Q: A tryptophan sits amid the helical binding site on this target, a DUF2249 domain-containing protein from Gammaproteobacteria.

The target sequence is: MGEVLLDVSALEAPEPLQRAIEAALALREGQYLRMHHRMRPVHLYPWLASEGFASDTRRHGEDCEVFIWRQDDTPAQRAAEAAASALPHWRE

The starting binder, a nanobody, is: QLQLVESGGGLVQAGGSMRLSCAASRNIADYTLGWHRQAPGKQRELVAKIVFTIASYADSVKGRFTISRDNTKNTVYLQMNSLKVEDTAVYYCAARDIDTLETYWGQGTQVTVSS

Computed backbone of the complex, before any changes:
């Protein structure tokens, strides 16, 4: 299964959004994106949904881990959810 | 409000080329930009779009059409090569704000490909 790692936690706006969007669009069949981000990328979520991506945001210490996959890609979904299950849910 | 004005349409012979332009009334750097088309009696369909540096195309135009943008001129282009009669349609420029998802449309420009 294909995990694609992206760490944007040291980047300043608007670079994390652009990097996340470009990485999501580059996902191939069976791949999911695992993105480490200093905060919840609130502007990303509506765009993801509108473009046919799903996501699962988890807590990683003080930071976020955002898992992103194409919503009709069942193998990617299973792999992403399995990886995400090792982390606590984000509390809002 | 973002305003979009298309130009460059017209009559062209099959096998020919045409370049469409779309001028925006303000900065377009944070927009998804696209070209759609609507042939008589058909639904409007996405032809090409570009977000940041990533372009994508409908299967029917891959290898023939190229979308590009010039943010310094607030303009998006569609280069159409190897034109076919089935490319005949009104072509619309679209811009979608990445943050708000609000979509803005141009008035359309007619492209007619004669055999």
């Amino acid at each position: 299964m294909g995990e694609v790692l992206l760490d944007v936690s040291a980047l300043e706006a608007p670079e994390p959004l652009q990097r996340a969007i470009e990485a999501a669009l580059a996902l191939r069949e069976g791949q999911y994106l695992r993105m480490h981000h200093r905060m919840r990328p609130v502007h990303l979520y509506p765009w993801l949904a509108s473009e046919g991506f799903a996501s699962d945001t988890r807590r990683h210490g003080e930071d976020c881990e955002v898992f992103i996959w194409r919503q009709d890609d069942t193998p990617a979904q299973r792999a992403a959810e399995a990886a995400a299950s090792a982390l606590p849910h984000w509390r809002e | 409000q973002l305003q979009l004005v298309e130009s460059g349409g017209g009559l062209v012979q099959a096998g020919g080329s045409m370049r469409l332009s779309c001028a925006a009334s303000r900065n377009i750097a944070d927009y998804t930009l696209g070209w759609h088309r609507q042939a008589p009696g058909k639904q409007r369909e996405l032809v090409a779009k570009i977000v940041f540096t990533i372009a994508s195309y409908a299967d029917s135009v891959k290898g023939r059409f190229t979308i590009s943008r010039d943010n310094t001129k607030n303009t998006v282009y569609l280069q159409m090569n190897s034109l076919k009669v089935e490319d005949t349609a009104v072509y619309y420029c679209a811009a979608r704000d990445i943050d708000t998802l609000e979509t803005y449309w141009g008035q359309g420009t007619q492209v007619t490909v004669s055999s």

How do they meet?

A: Every structure and binding effect here is predicted by computation, not measured. Numbering runs sequentially along each chain, with no antibody scheme.

That tryptophan, W47, lies against I98 in the binder's CDR3 loop. In the same loop, D99 meets target H43, and L101 meets target P46 and S50. In CDR2, V51, F52 and I54 cover the target's Q18, I21, E22 and L25, while T53 hydrogen-bonds to E22. Binder K49 and R96 form salt bridges with target E51.

Q: Is the L101R variant predicted to hold onto the target as well as the start?

A: No, it is predicted to hold on less well. Leucine rests against target P46 and S50, while the arginine variant has no reliable placement. A charged side chain probably suits the nonpolar proline ring poorly. The start remains the current lead.

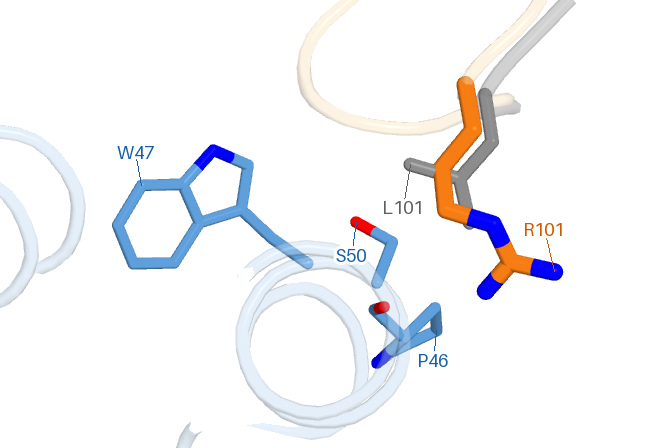
L101R beside target P46, W47 and S50, with the old side chain gray, the new one orange and target residues blue. In every panel, a dashed line is a polar contact in that particular model; the text counts only contacts that most of the models share.

Q: Suppose V51D and F52L are introduced together. What happens to binding?

A: It is expected to weaken, so neither is kept. Both original residues touch target I21, and F52 also reaches Q18. The variant's pose is uncertain. Burying a charge or losing the ring could hurt, but this pair cannot separate the effects.

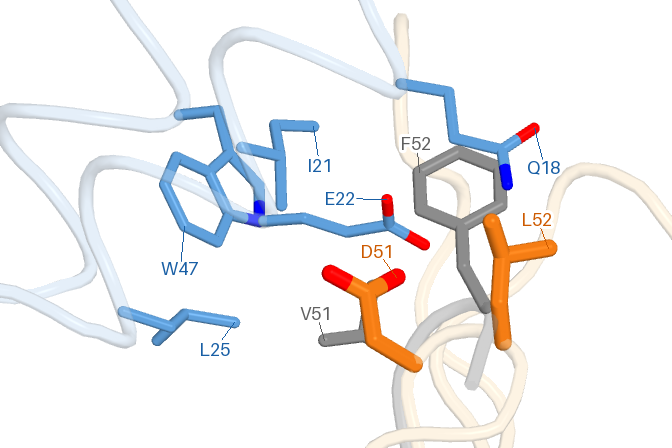
V51D and F52L laid onto the earlier design's pose, with target Q18, I21, E22, L25 and W47.

Q: Would V51I with F52I make a stronger or a weaker candidate?

A: Weaker, the prediction suggests, and the pair is dropped. No dependable arrangement replaces the packing on target Q18 and I21. Both positions stay hydrophobic, so shape seems to matter too.

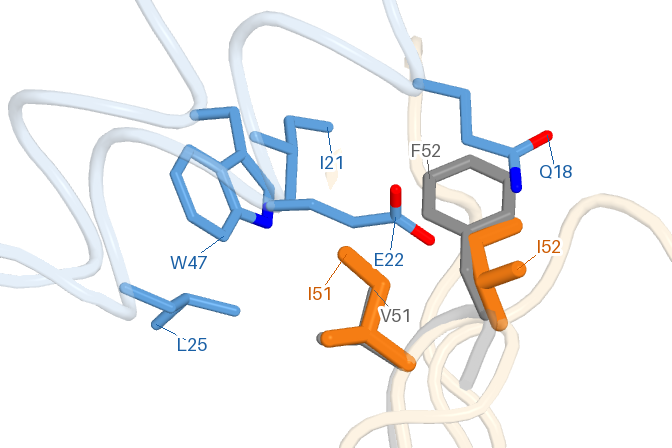
V51I and F52I laid onto the earlier design's pose, with target Q18, I21, E22, L25 and W47.

Q: Does F52I alone improve binding, or is it a liability?

A: It's a predicted liability, so F52 stays. Its ring lies against target Q18 and I21, and with isoleucine the binder cannot be placed confidently. A branched side chain may fail to cover the helix as a flat ring does.

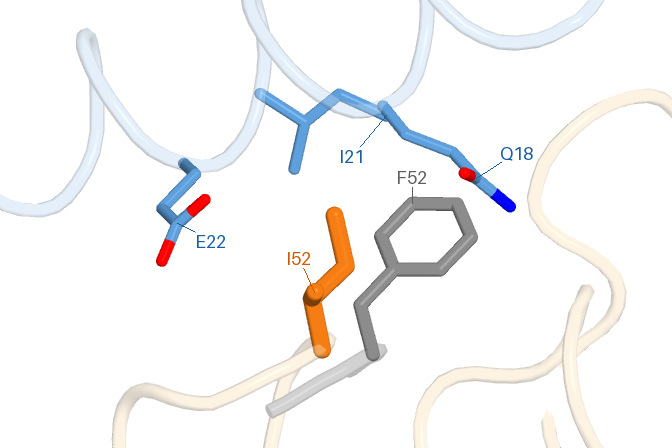
F52I beside target Q18, I21 and E22.

Q: Weaker or stronger: the binder with I54V?

A: Stronger, as modelled, and it becomes the current lead. Valine keeps isoleucine's contacts with target E22 and L25. Elsewhere, binder T53 gains a backbone hydrogen bond to E22, and binder I98 reaches target I21. The smaller side chain may let the binder settle closer.

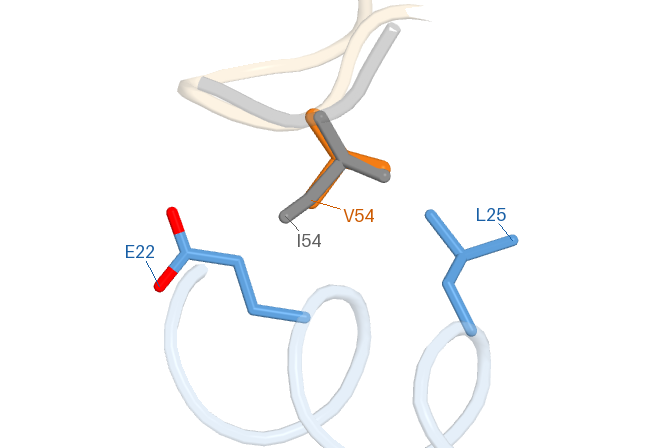
I54V beside target E22 and L25.

Q: With R96T added, is the binder expected to hold on as well as before?

A: No, its predicted hold is far weaker, and R96 stays. Arginine pairs with target E51, whereas the threonine variant finds no clear pose. Threonine probably lacks both the reach and the charge to engage that glutamate.

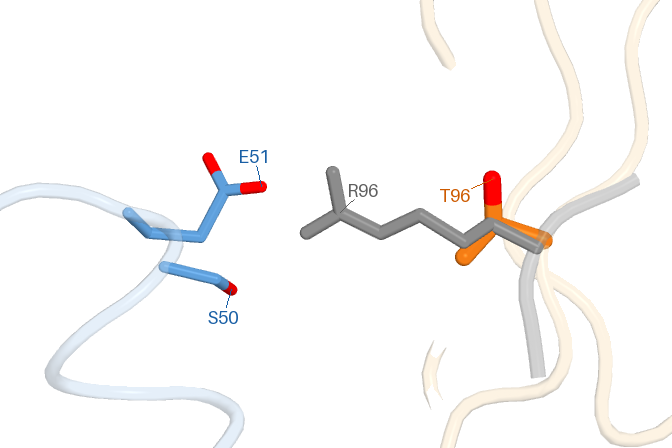
R96T beside target S50 and E51.

Q: Suppose F52N goes into the current lead. What happens?

A: Predicted binding falls sharply, so it is set aside. F52 now spans target Q18, I21 and E22, and asparagine leaves the complex poorly defined. A small polar amide likely cannot replace the ring's broad surface.

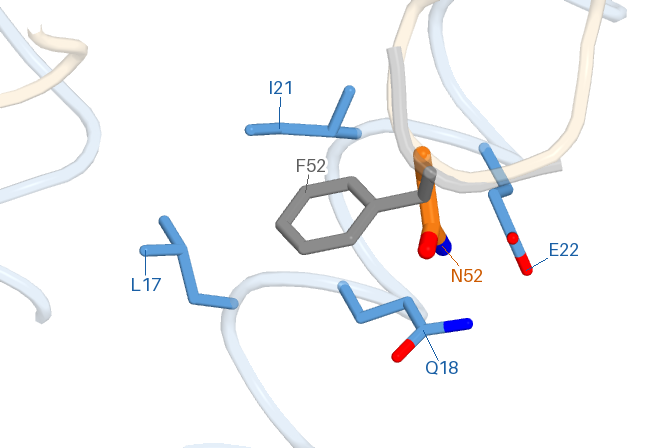
F52N laid onto the earlier design's pose, with target L17, Q18, I21 and E22.

Q: Would the K49L variant be a stronger or a weaker candidate?

A: Much weaker, by prediction, so K49 is retained. Leucine cannot form this CDR2 lysine's salt bridge to target E51, and no trustworthy pose emerges. Binder R96 apparently cannot compensate for the missing charge.

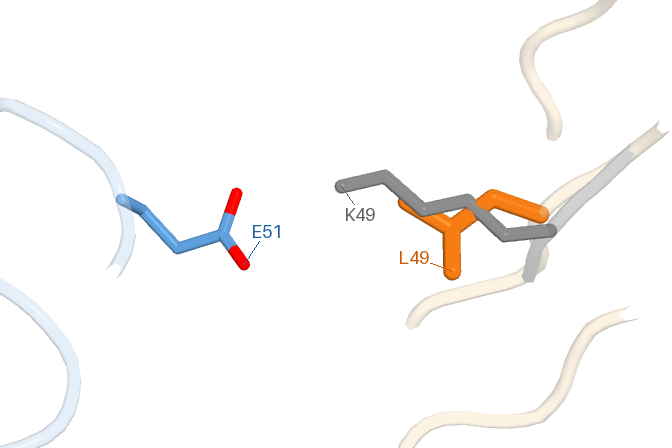
K49L laid onto the earlier design's pose, with target E51.

Q: Does D99L help binding or hinder it?

A: It improves computed binding and joins I54V in the current lead. Aspartate and leucine both sit against target H43, so the partner is unchanged. Leucine may cover the histidine ring better, and it is less costly to remove from water.

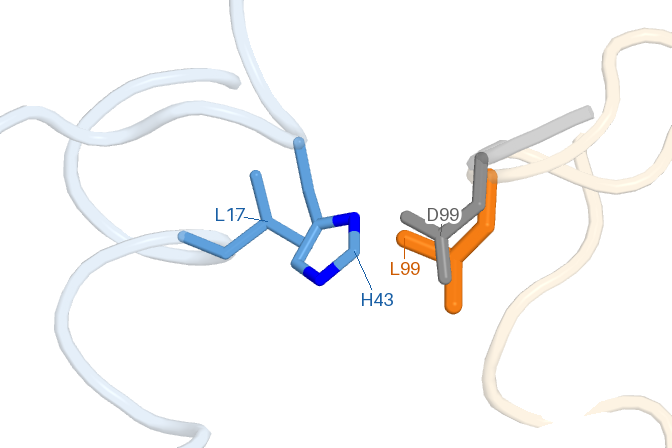
D99L beside target L17 and H43.

Q: Weaker or stronger with V54E?

A: Far weaker in the prediction, so valine stays. Valine touches target E22 and L25, but glutamate keeps only L25. Its negative charge plausibly repels E22 and makes a poor neighbour for leucine.

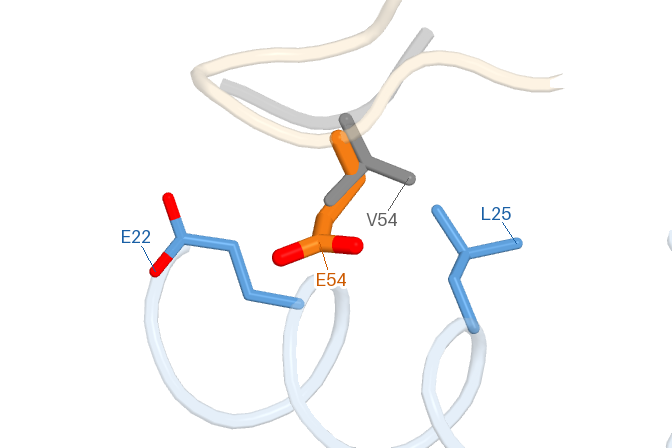
V54E beside target E22 and L25.

Q: Does the D30L variant keep its modelled hold on the target?

A: Yes, it is predicted to hold even better, and D30L is carried forward. This CDR1 aspartate has no lasting target contact, while leucine just grazes target P14 and L17. A nonpolar residue may suit that edge, though such light contact explains the gain only in part.

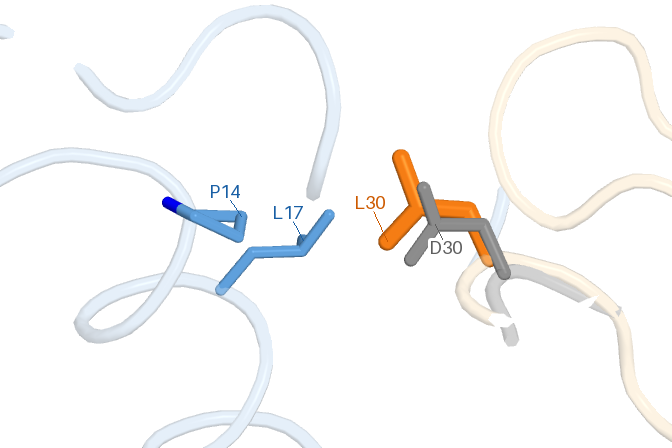
D30L beside target P14 and L17.

Q: Suppose F52Q is introduced. How does binding respond?

A: It is expected to weaken greatly, leaving the current lead unchanged. Glutamine keeps the contacts with target Q18 and E22 but loses I21. Target E22 also loses its backbone hydrogen bond with binder T53 and its packing with V54, although binder L30 gains contact with Q18. The ring on I21 may help seat the whole CDR2 loop.

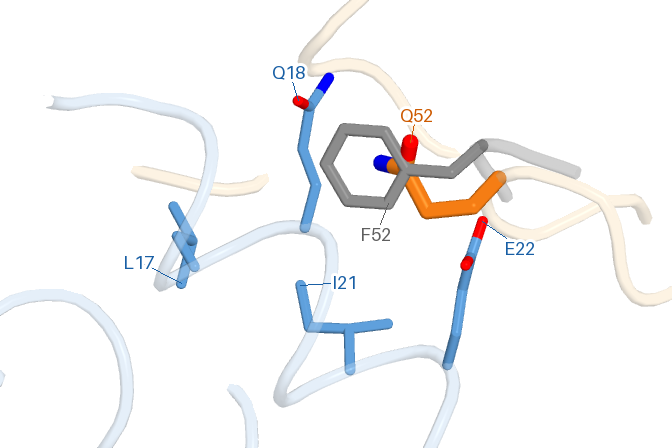
F52Q beside target L17, Q18, I21 and E22.

Q: Is the L101S variant a stronger or a weaker candidate?

A: Much weaker, as computed, so L101 stays. In the current lead it lies across target P46, W47 and S50, while serine makes no persistent contact. Serine seems too small and polar to cover this patch.

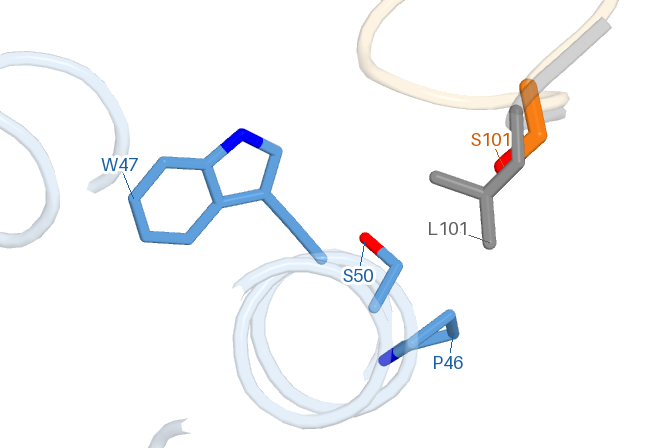
L101S beside target P46, W47 and S50.

Q: Is R96K an improvement or a liability?

A: Neither; it is predicted to be about neutral, and the current lead keeps arginine. The salt bridge to target E51 gives way to a faint brush with S50 and E51. Given threonine's result, a long, positive side chain nearby may matter more than the exact pairing.

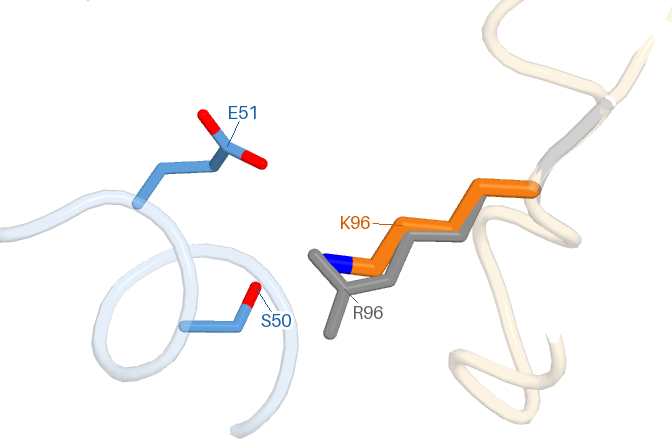
R96K beside target S50 and E51.

Q: Weaker or stronger: the binder with both A29F and L33M?

A: Stronger, by prediction, and both CDR1 mutations enter the current lead. A29 makes no stable contact, whereas phenylalanine lightly brushes target P14 and Q18. Neither leucine nor methionine at 33 steadily touches the target. These contacts explain little, and neither mutation can be credited alone.

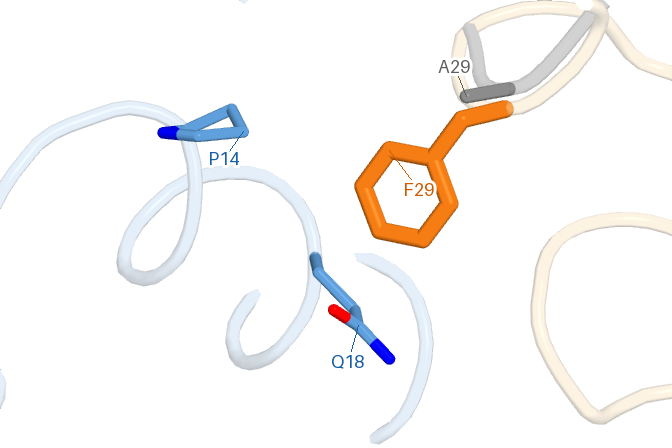
A29F beside target P14 and Q18.

Q: With F52R and R96H, is the binder expected to hold on as well?

A: No, it is predicted to hold far less well, and both are discarded. F52 covers target Q18, I21 and E22, and R96 pairs with target E51, but the variant has no convincing placement. A charge beside I21 and a mostly neutral histidine near E51 could each contribute.

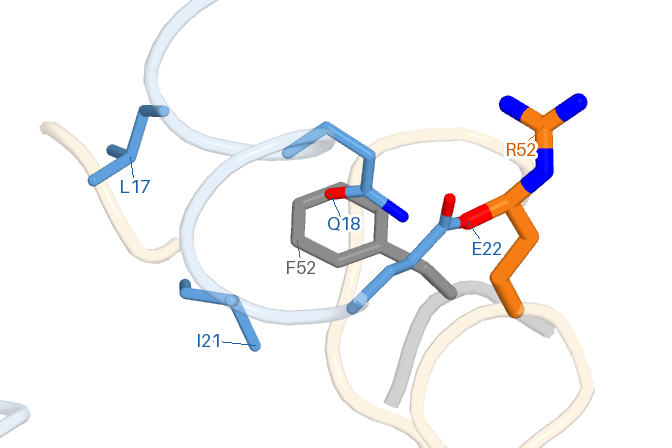
F52R beside target L17, Q18, I21 and E22.

Q: Which design comes out best overall?

A: The one carrying A29F, D30L, L33M, I54V and D99L. It is predicted to bind far better than the start, with a confidently modelled interface.

Its sequence is: QLQLVESGGGLVQAGGSMRLSCAASRNIFLYTMGWHRQAPGKQRELVAKIVFTVASYADSVKGRFTISRDNTKNTVYLQMNSLKVEDTAVYYCAARDILTLETYWGQGTQVTVSS

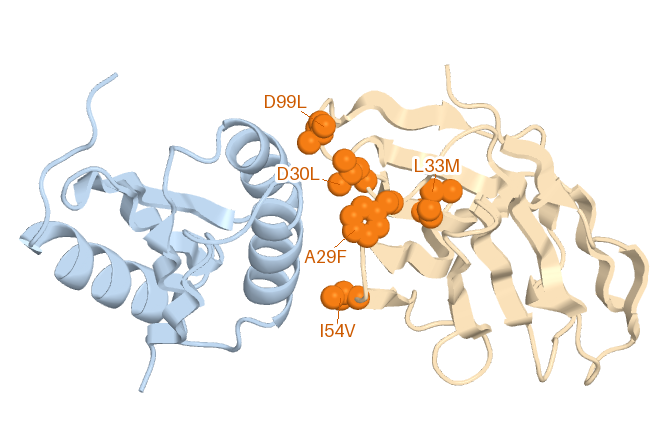
The whole final complex, with the target pale blue, the binder pale orange and side chains that differ from the start as orange spheres.

Q: What does this target want from a binder?

A: The predictions favor nonpolar packing on its helices, together with positive charge beside target E51. That charge comes from lysine at binder position 49 and arginine or lysine at 96.

In CDR2, they favor phenylalanine at 52 over target Q18, I21 and E22, and every replacement tried there fares worse. It is flanked by V51 against I21 and T53 hydrogen-bonding to E22, with a compact valine at 54 against target E22 and L25.

In CDR3, the favored design places I98 on target I21 and W47, leucine at 99 on target H43, and leucine at 101 on target P46 and W47. In CDR1, leucine is preferred to aspartate at 30, while F29 and M33 are supported only as a pair.

The predictions argue against removing the positive charge at binder position 49 or 96, trading the ring at 52 for an aliphatic or polar side chain, placing an acid at 54, or making 101 charged or small and polar.